Scientist: The target is a DUF1840 domain-containing protein from Gammaproteobacteria.

Target sequence: MVTFKTNSHRNIDMFTGDAHAMLKLMGLSTTVPSALRAEDVPAALERLQQAIENIQTPPQTMEPDEAEEEGDEADKPIALKTRAEPLIGLLATAARANEHVIWE

Starting minibinder: SAWARRLRAAVRRLVRAVRESPEDIEENRRAFEAAEAVVGERGKSEALRVLRASEGDEDLEWDYLETRAKYKRLEREYEERQ

Backbone model:
């Protein structure tokens, strides 16, 4: 279990595997505990949001049948977005408040 | 204020200890516990506010948060090797 924290938002808990996935999408190491400087929060948030959008909207060169073949419970991109939404809220709050973010 | 000066001094001591001697877990623990005791007197939100107001090129709030995370990683590694 990894908990993300900033001063102006409630804590966000997630399973370690999900936390590592989010950190990778933000372009950060998966080292825990760790911290993110306030000035770097907006860029990390943007990277997370962009990565989620890229997964849900694959490049035009991806096979359409591949996208359809992955339409069962492995509709992973939608589930990933849902699991990311609480963290996105915390990061957005930290970005607006110019606050550091920690996770441990 | 006297509390604010004590807080900054304790945090600076913690940051120096962990950065300069990360292997000295006992010294780092003493510094960590001393800093957390001062933080606890008025709570984390107030402590971070004071550290954020540090002067010059010093970013004491960031130094505290980064070092606190590093100390906890070092402590966990030490315990796993016991």
């Amino acid at each position: 279990m990894v908990t993300f924290k900033t001063n102006s938002h409630r804590n966000i808990d997630m399973f370690t595997g999900d936390a590592h996935a989010m950190l990778k999408l933000m372009g950060l190491s998966t080292t825990v505990p760790s911290a993110l400087r306030a000035e770097d929060v907006p860029a990390a948030l943007e990277r997370l949001q962009q990565a989620i959008e890229n997964i849900q909207t694959p490049p035009q060169t991806m096979e359409p049948d591949e996208a359809e073949e992955e339409g069962d419970e492995a509709d992973k991109p939608i589930a990933l977005k849902t699991r990311a939404e609480p963290l996105i809220g915390l990061l957005a709050t930290a970005a607006r408040a110019n606050e550091h973010v920690i996770w441990e | 204020s006297a509390w604010a000066r004590r807080l900054r001094a304790a945090v600076r001591r913690l940051v120096r200890a962990v950065r300069e001697s990360p292997e000295d877990i006992e010294e780092n623990r003493r510094a960590f516990e001393a800093a957390e005791a001062v933080v606890g007197e008025r709570g984390k939100s107030e402590a971070l506010r004071v550290l954020r107001a540090s002067e010059g090129d010093e970013d004491l709030e960031w130094d505290y948060l980064e070092t606190r995370a590093k100390y906890k990683r070092l402590e966990r590694e030490y315990e796993e090797r016991q």

Colleague: All structures and outcomes here are computed, and no experiment backs them.

Scientist: What happens with R73K and R76Q, both in the binder's fourth helix?

Colleague: This mutant is computed to be strongly unfavorable. In the starting design, R73 lies against target T31, V32 and P33 and hydrogen bonds to the P33 backbone, while R76 bonds to the V32 backbone. The mutant has no reliable placement on the target. Lysine and glutamine may reach that loop less well than arginine, but either substitution could be responsible.

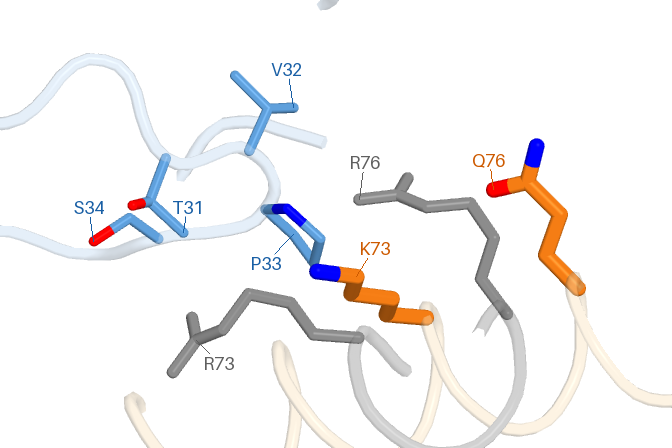
R73K and R76Q beside target T31, V32, P33 and S34, with old side chains gray, new ones orange and target residues blue. Here and below, any dashes link polar atoms that lie close in one sampled model; a bond that most other predictions lack is treated as absent in the text.

Scientist: And R68P, in the same helix?

Colleague: It is computed to be very unfavorable. Binder R68 forms a salt bridge with target E104, and with proline no convincing complex emerges. Proline lacks a backbone amide hydrogen, so it probably disrupts the helix that carries most of the interface.

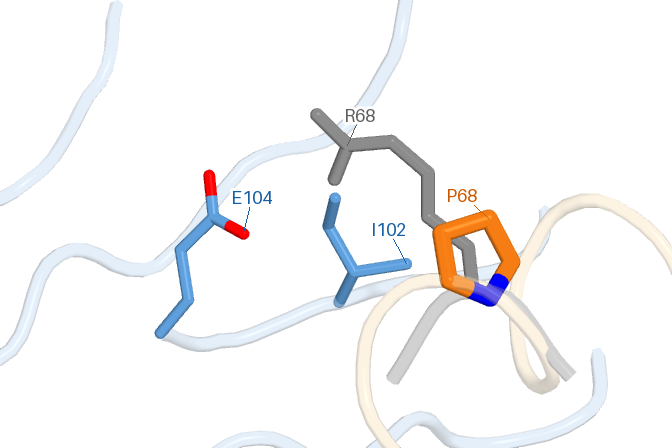
R68P overlaid on the earlier design's pose, with target I102 and E104.

Scientist: How about A37R with K44R, in the second and third helices?

Colleague: That pair is computed to be favorable and becomes the template, the design that further mutants are built on and compared with. Binder position 37 has no lasting target contact before or after. K44 only grazes target I102, whereas R44 also brushes K5 and N7. Arginine's broader tip may cover a little more surface, but such faint contacts hardly explain the gain.

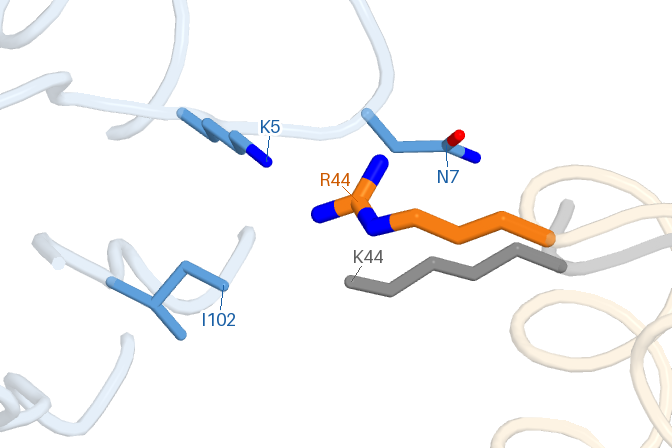
K44R with target K5, N7 and I102.

Scientist: What does K72E do in the fourth helix?

Colleague: The charge reversal is computed to be highly unfavorable. Binder K72 rests on target P33 and forms a salt bridge with E104, while the mutant finds no dependable pose. Glutamate would bring one negative charge up to another, so repulsion is a likely cause.

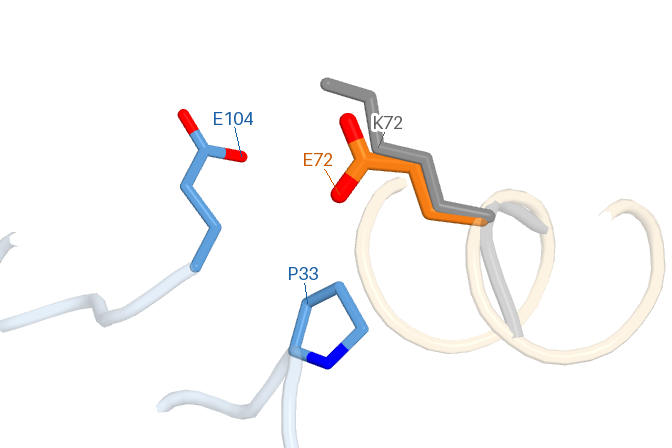
K72E overlaid on the earlier design's pose, with target P33 and E104.

Scientist: Suppose the binder takes R52E and A69D.

Colleague: Together they are computed to be unfavorable by a wide margin. R52, in the third helix, lightly touches target N7 and E99, and A69, in the fourth, sits against P33 and S34. The mutant cannot be placed with confidence. Aspartate may be too large and polar for alanine's spot, and glutamate could repel target E99.

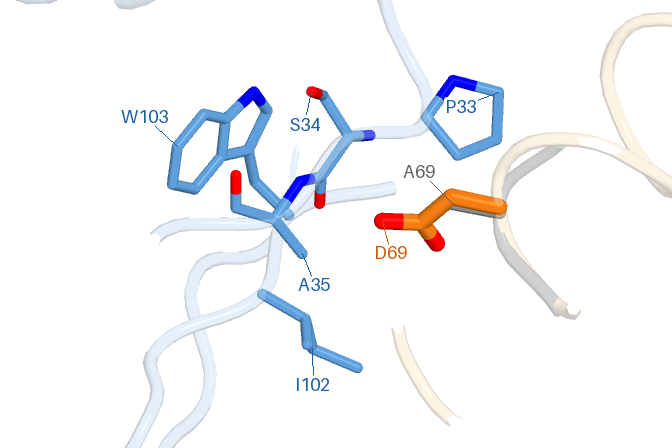
A69D overlaid on the earlier design's pose, with target P33, S34, A35, I102 and W103.

Scientist: What about R52Y with K72R?

Colleague: This mutant is also computed to be strongly unfavorable. Its pose is too uncertain to show what replaces R52's light contacts with target N7 and E99, or K72's contacts with P33 and E104. Position 72 stays positive, so either its shape matters or the cost comes from losing arginine at 52.

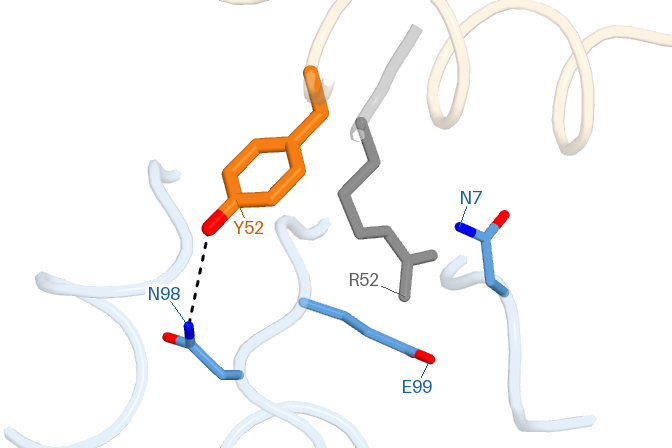
R52Y with target N7, N98 and E99.

Scientist: How does L48Y fare in the third helix?

Colleague: It is computed to be very unfavorable. Binder L48 has no consistent target contact in the template, while tyrosine packs against target N7. The added contact doesn't account for the loss, though the bulky ring might disturb how the helix sits.

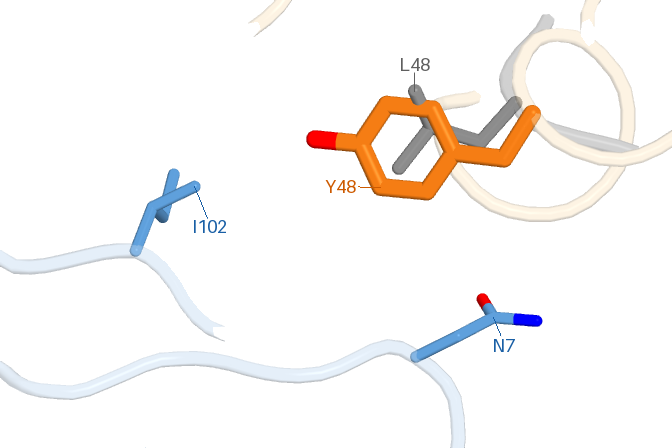
L48Y with target N7 and I102.

Scientist: And W3F in the first helix, with E75L in the fourth?

Colleague: These are computed to be favorable, and both enter the template. Neither position holds a steady contact with the target, before or after. Elsewhere, binder R52 gains a hydrogen bond to the backbone of target A97. A subtle shift in the helical bundle could be responsible, but neither substitution can be credited alone.

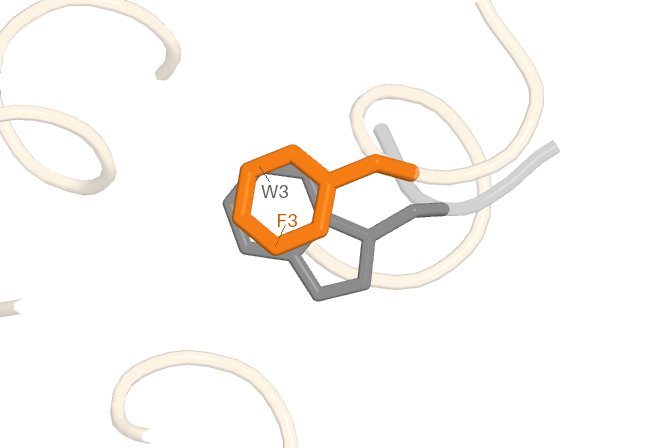
W3F, with no target residue near enough to be drawn.

Scientist: What comes of E61D and R68H?

Colleague: The result is computed to be heavily unfavorable. In the template, binder E61 packs against target H100, and R68 pairs with E104 while lying near the similarly charged K5. The mutant has no trustworthy pose. Both replacements are shorter and may fall short of their partners, and histidine is mostly uncharged.

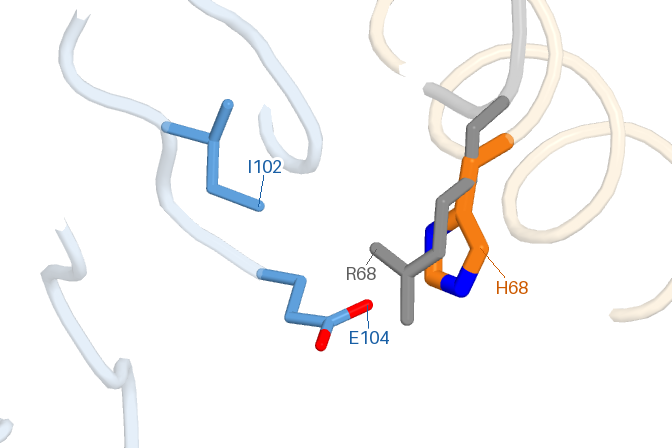
R68H with target I102 and E104.

Scientist: Take D59N, in the loop before the fourth helix, with L65F inside that helix.

Colleague: That combination is computed to be strongly unfavorable. Binder D59 makes a salt bridge with target R37, and L65 nestles against H100 and I102. No clear docking arrangement survives. Asparagine removes the charge and phenylalanine may crowd a site that suits leucine, so either could do the damage.

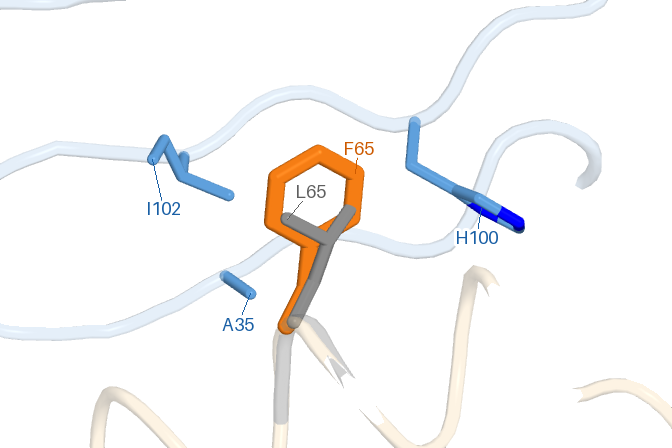
L65F overlaid on the earlier design's pose, with target A35, H100 and I102.

Scientist: What about S45E in the third helix and E55D in the loop after it?

Colleague: They are computed to be unfavorable, though less severely. Binder S45 hydrogen bonds to target N7, with backbone bonding involved too, whereas E45 keeps no steady contact. Position 55 has none in either form. Binder E61 picks up a bond to N7, but R52 loses its bonds to the backbone of target A97 and N98. This suggests that small serine lets the third helix sit close, although E55D may contribute.

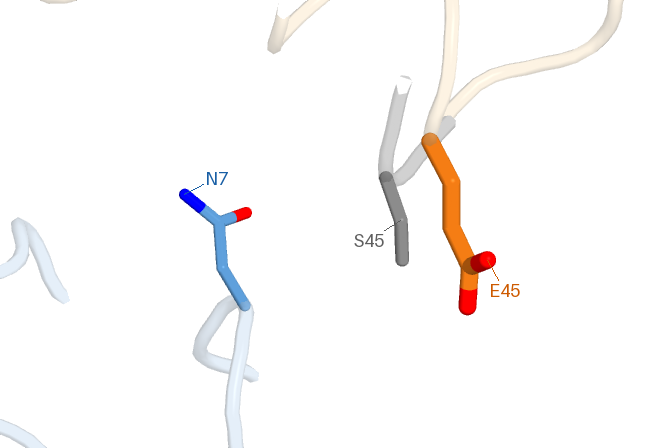
S45E with target N7.

Scientist: How do L14F, in the first helix, and R76T turn out?

Colleague: This mutant is computed to be favorable and takes over as the template. Binder position 14 makes no stable target contact either way, and threonine gives up R76's hydrogen bond to the target V32 backbone. That bond appears dispensable, which shifts suspicion toward R73K in the first mutant. Phenylalanine might improve the binder's own packing, but the contacts leave the gain unexplained.

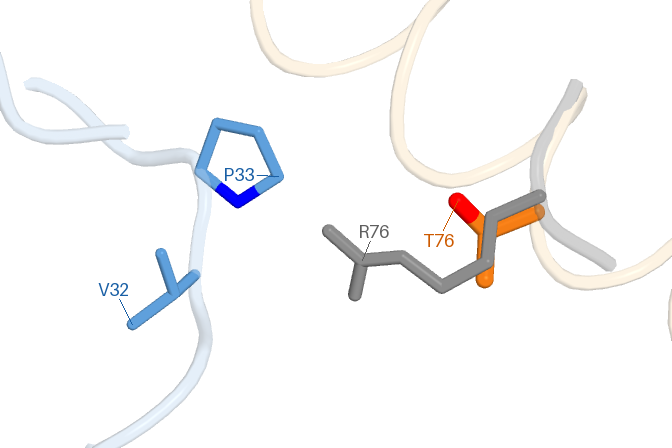
R76T with target V32 and P33.

Scientist: And R68Y by itself?

Colleague: Tyrosine is computed to be favorable, so it joins the template. The arginine's salt bridge to target E104 gives way to a hydrogen bond and packing against that same residue. Binder K72 loses its own salt bridge to E104 as well. Close packing with a polar tip apparently serves better here than charge pairing, and a neutral ring may also be an easier neighbor for target K5.

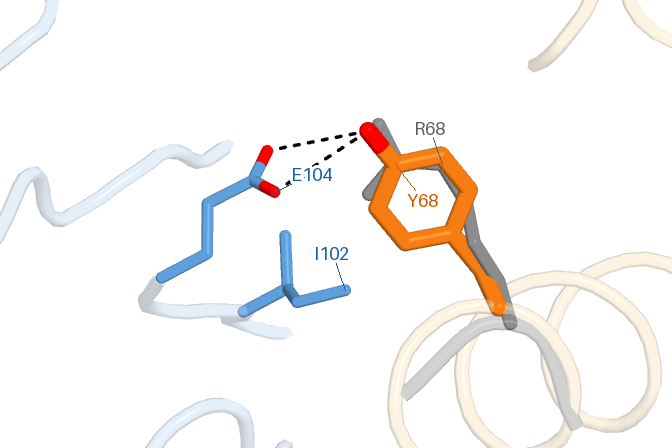
R68Y with target I102 and E104.

Scientist: What happens with A69M and R73A?

Colleague: The pair is computed to be sharply unfavorable. Methionine keeps A69's contacts with target P33 and S34 and adds I102. Alanine at 73 touches P33 but cannot make arginine's hydrogen bond to its backbone. Losing that bond, or wedging a larger residue into a close approach, may outweigh the extra packing.

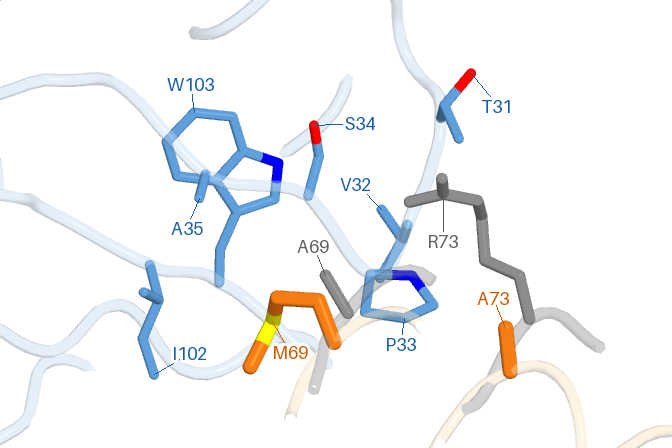
A69M and R73A with target T31, V32, P33, S34, A35, I102 and W103.

Scientist: Consider D59S with E61R.

Colleague: These are computed to be very unfavorable. The template has binder D59 paired with target R37 and E61 against H100, but the mutant's placement is unreliable. Removing two acids and adding an arginine plausibly makes this end of the binder a poor electrostatic match for target R37.

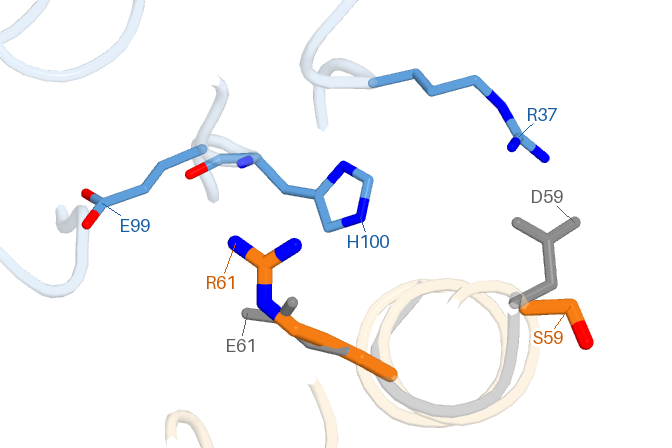
D59S and E61R overlaid on the earlier design's pose, with target R37, E99 and H100.

Scientist: And D59G with R73Q?

Colleague: Here too the mutant is computed to be strongly unfavorable, and it has no well-defined pose. Glycine cannot form D59's salt bridge with target R37, and glutamine may be too short for R73's bond to the P33 backbone. These contacts lie at opposite ends of the fourth helix, so both ends could loosen.

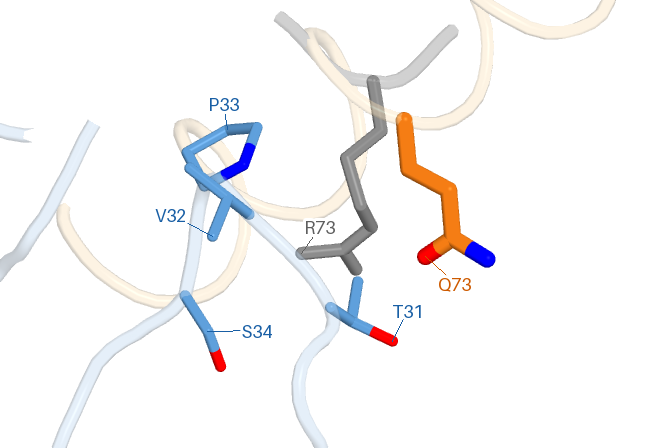
R73Q with target T31, V32, P33 and S34.

Scientist: What about R52L with A69H?

Colleague: A large change is computed, and it is unfavorable. Binder R52 hydrogen bonds to the backbone of target A97 and N98, which leucine's side chain cannot do. Histidine needs much more room than A69 takes against target P33 and S34. With no credible pose for the mutant, both explanations remain inferences.

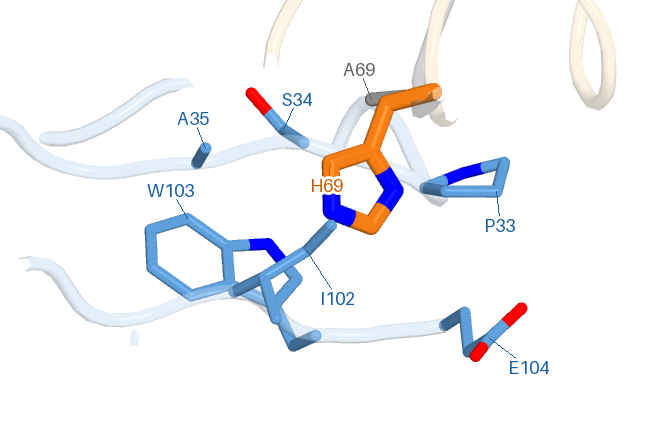
A69H overlaid on the earlier design's pose, with target P33, S34, A35, I102, W103 and E104.

Scientist: Which design comes out best overall?

Colleague: The template carrying W3F, L14F, A37R, K44R, R68Y, E75L and R76T. It is computed to be far more favorable than the start, with a confidently predicted interface.

Final sequence: SAFARRLRAAVRRFVRAVRESPEDIEENRRAFEAAERVVGERGRSEALRVLRASEGDEDLEWDYLETYAKYKRLLTEYEERQ

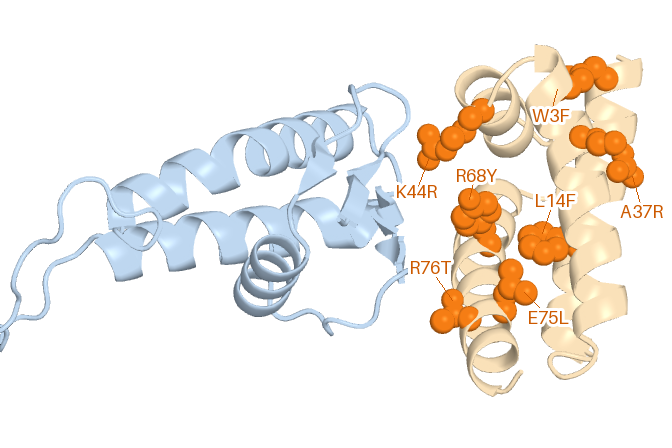
The whole final complex, with the target pale blue, the binder pale orange and side chains that differ from the start as orange spheres.

Scientist: So what does this target want from a binder?

Colleague: The predictions favor an intact fourth helix laid across the target's strands and loops. At its start, acidic D59 pairs with target R37, and E61 rests on H100. Binder W62, never varied, spreads its large ring over target A35, L36, R37 and H100, while aliphatic L65 covers H100 and I102. Further along, the favored side chains are tyrosine at 68 for target E104, small alanine at 69 against P33 and S34, lysine at 72 on P33, and arginine at 73 for the P33 backbone.

The third helix adds a second patch. Binder R44 packs against target K5, small polar S45 and aliphatic L48 meet N7, and long R52 donates hydrogen bonds to the A97 and N98 backbone.

The clearest things to avoid are proline at 68, glutamate at 72 and tyrosine at 48, each computed to be unfavorable alone. The predictions also argue against enlarging binder S45, L65 or A69 and against replacing R52, D59, E61 or R73, although those positions change only in pairs, so the blame is less certain.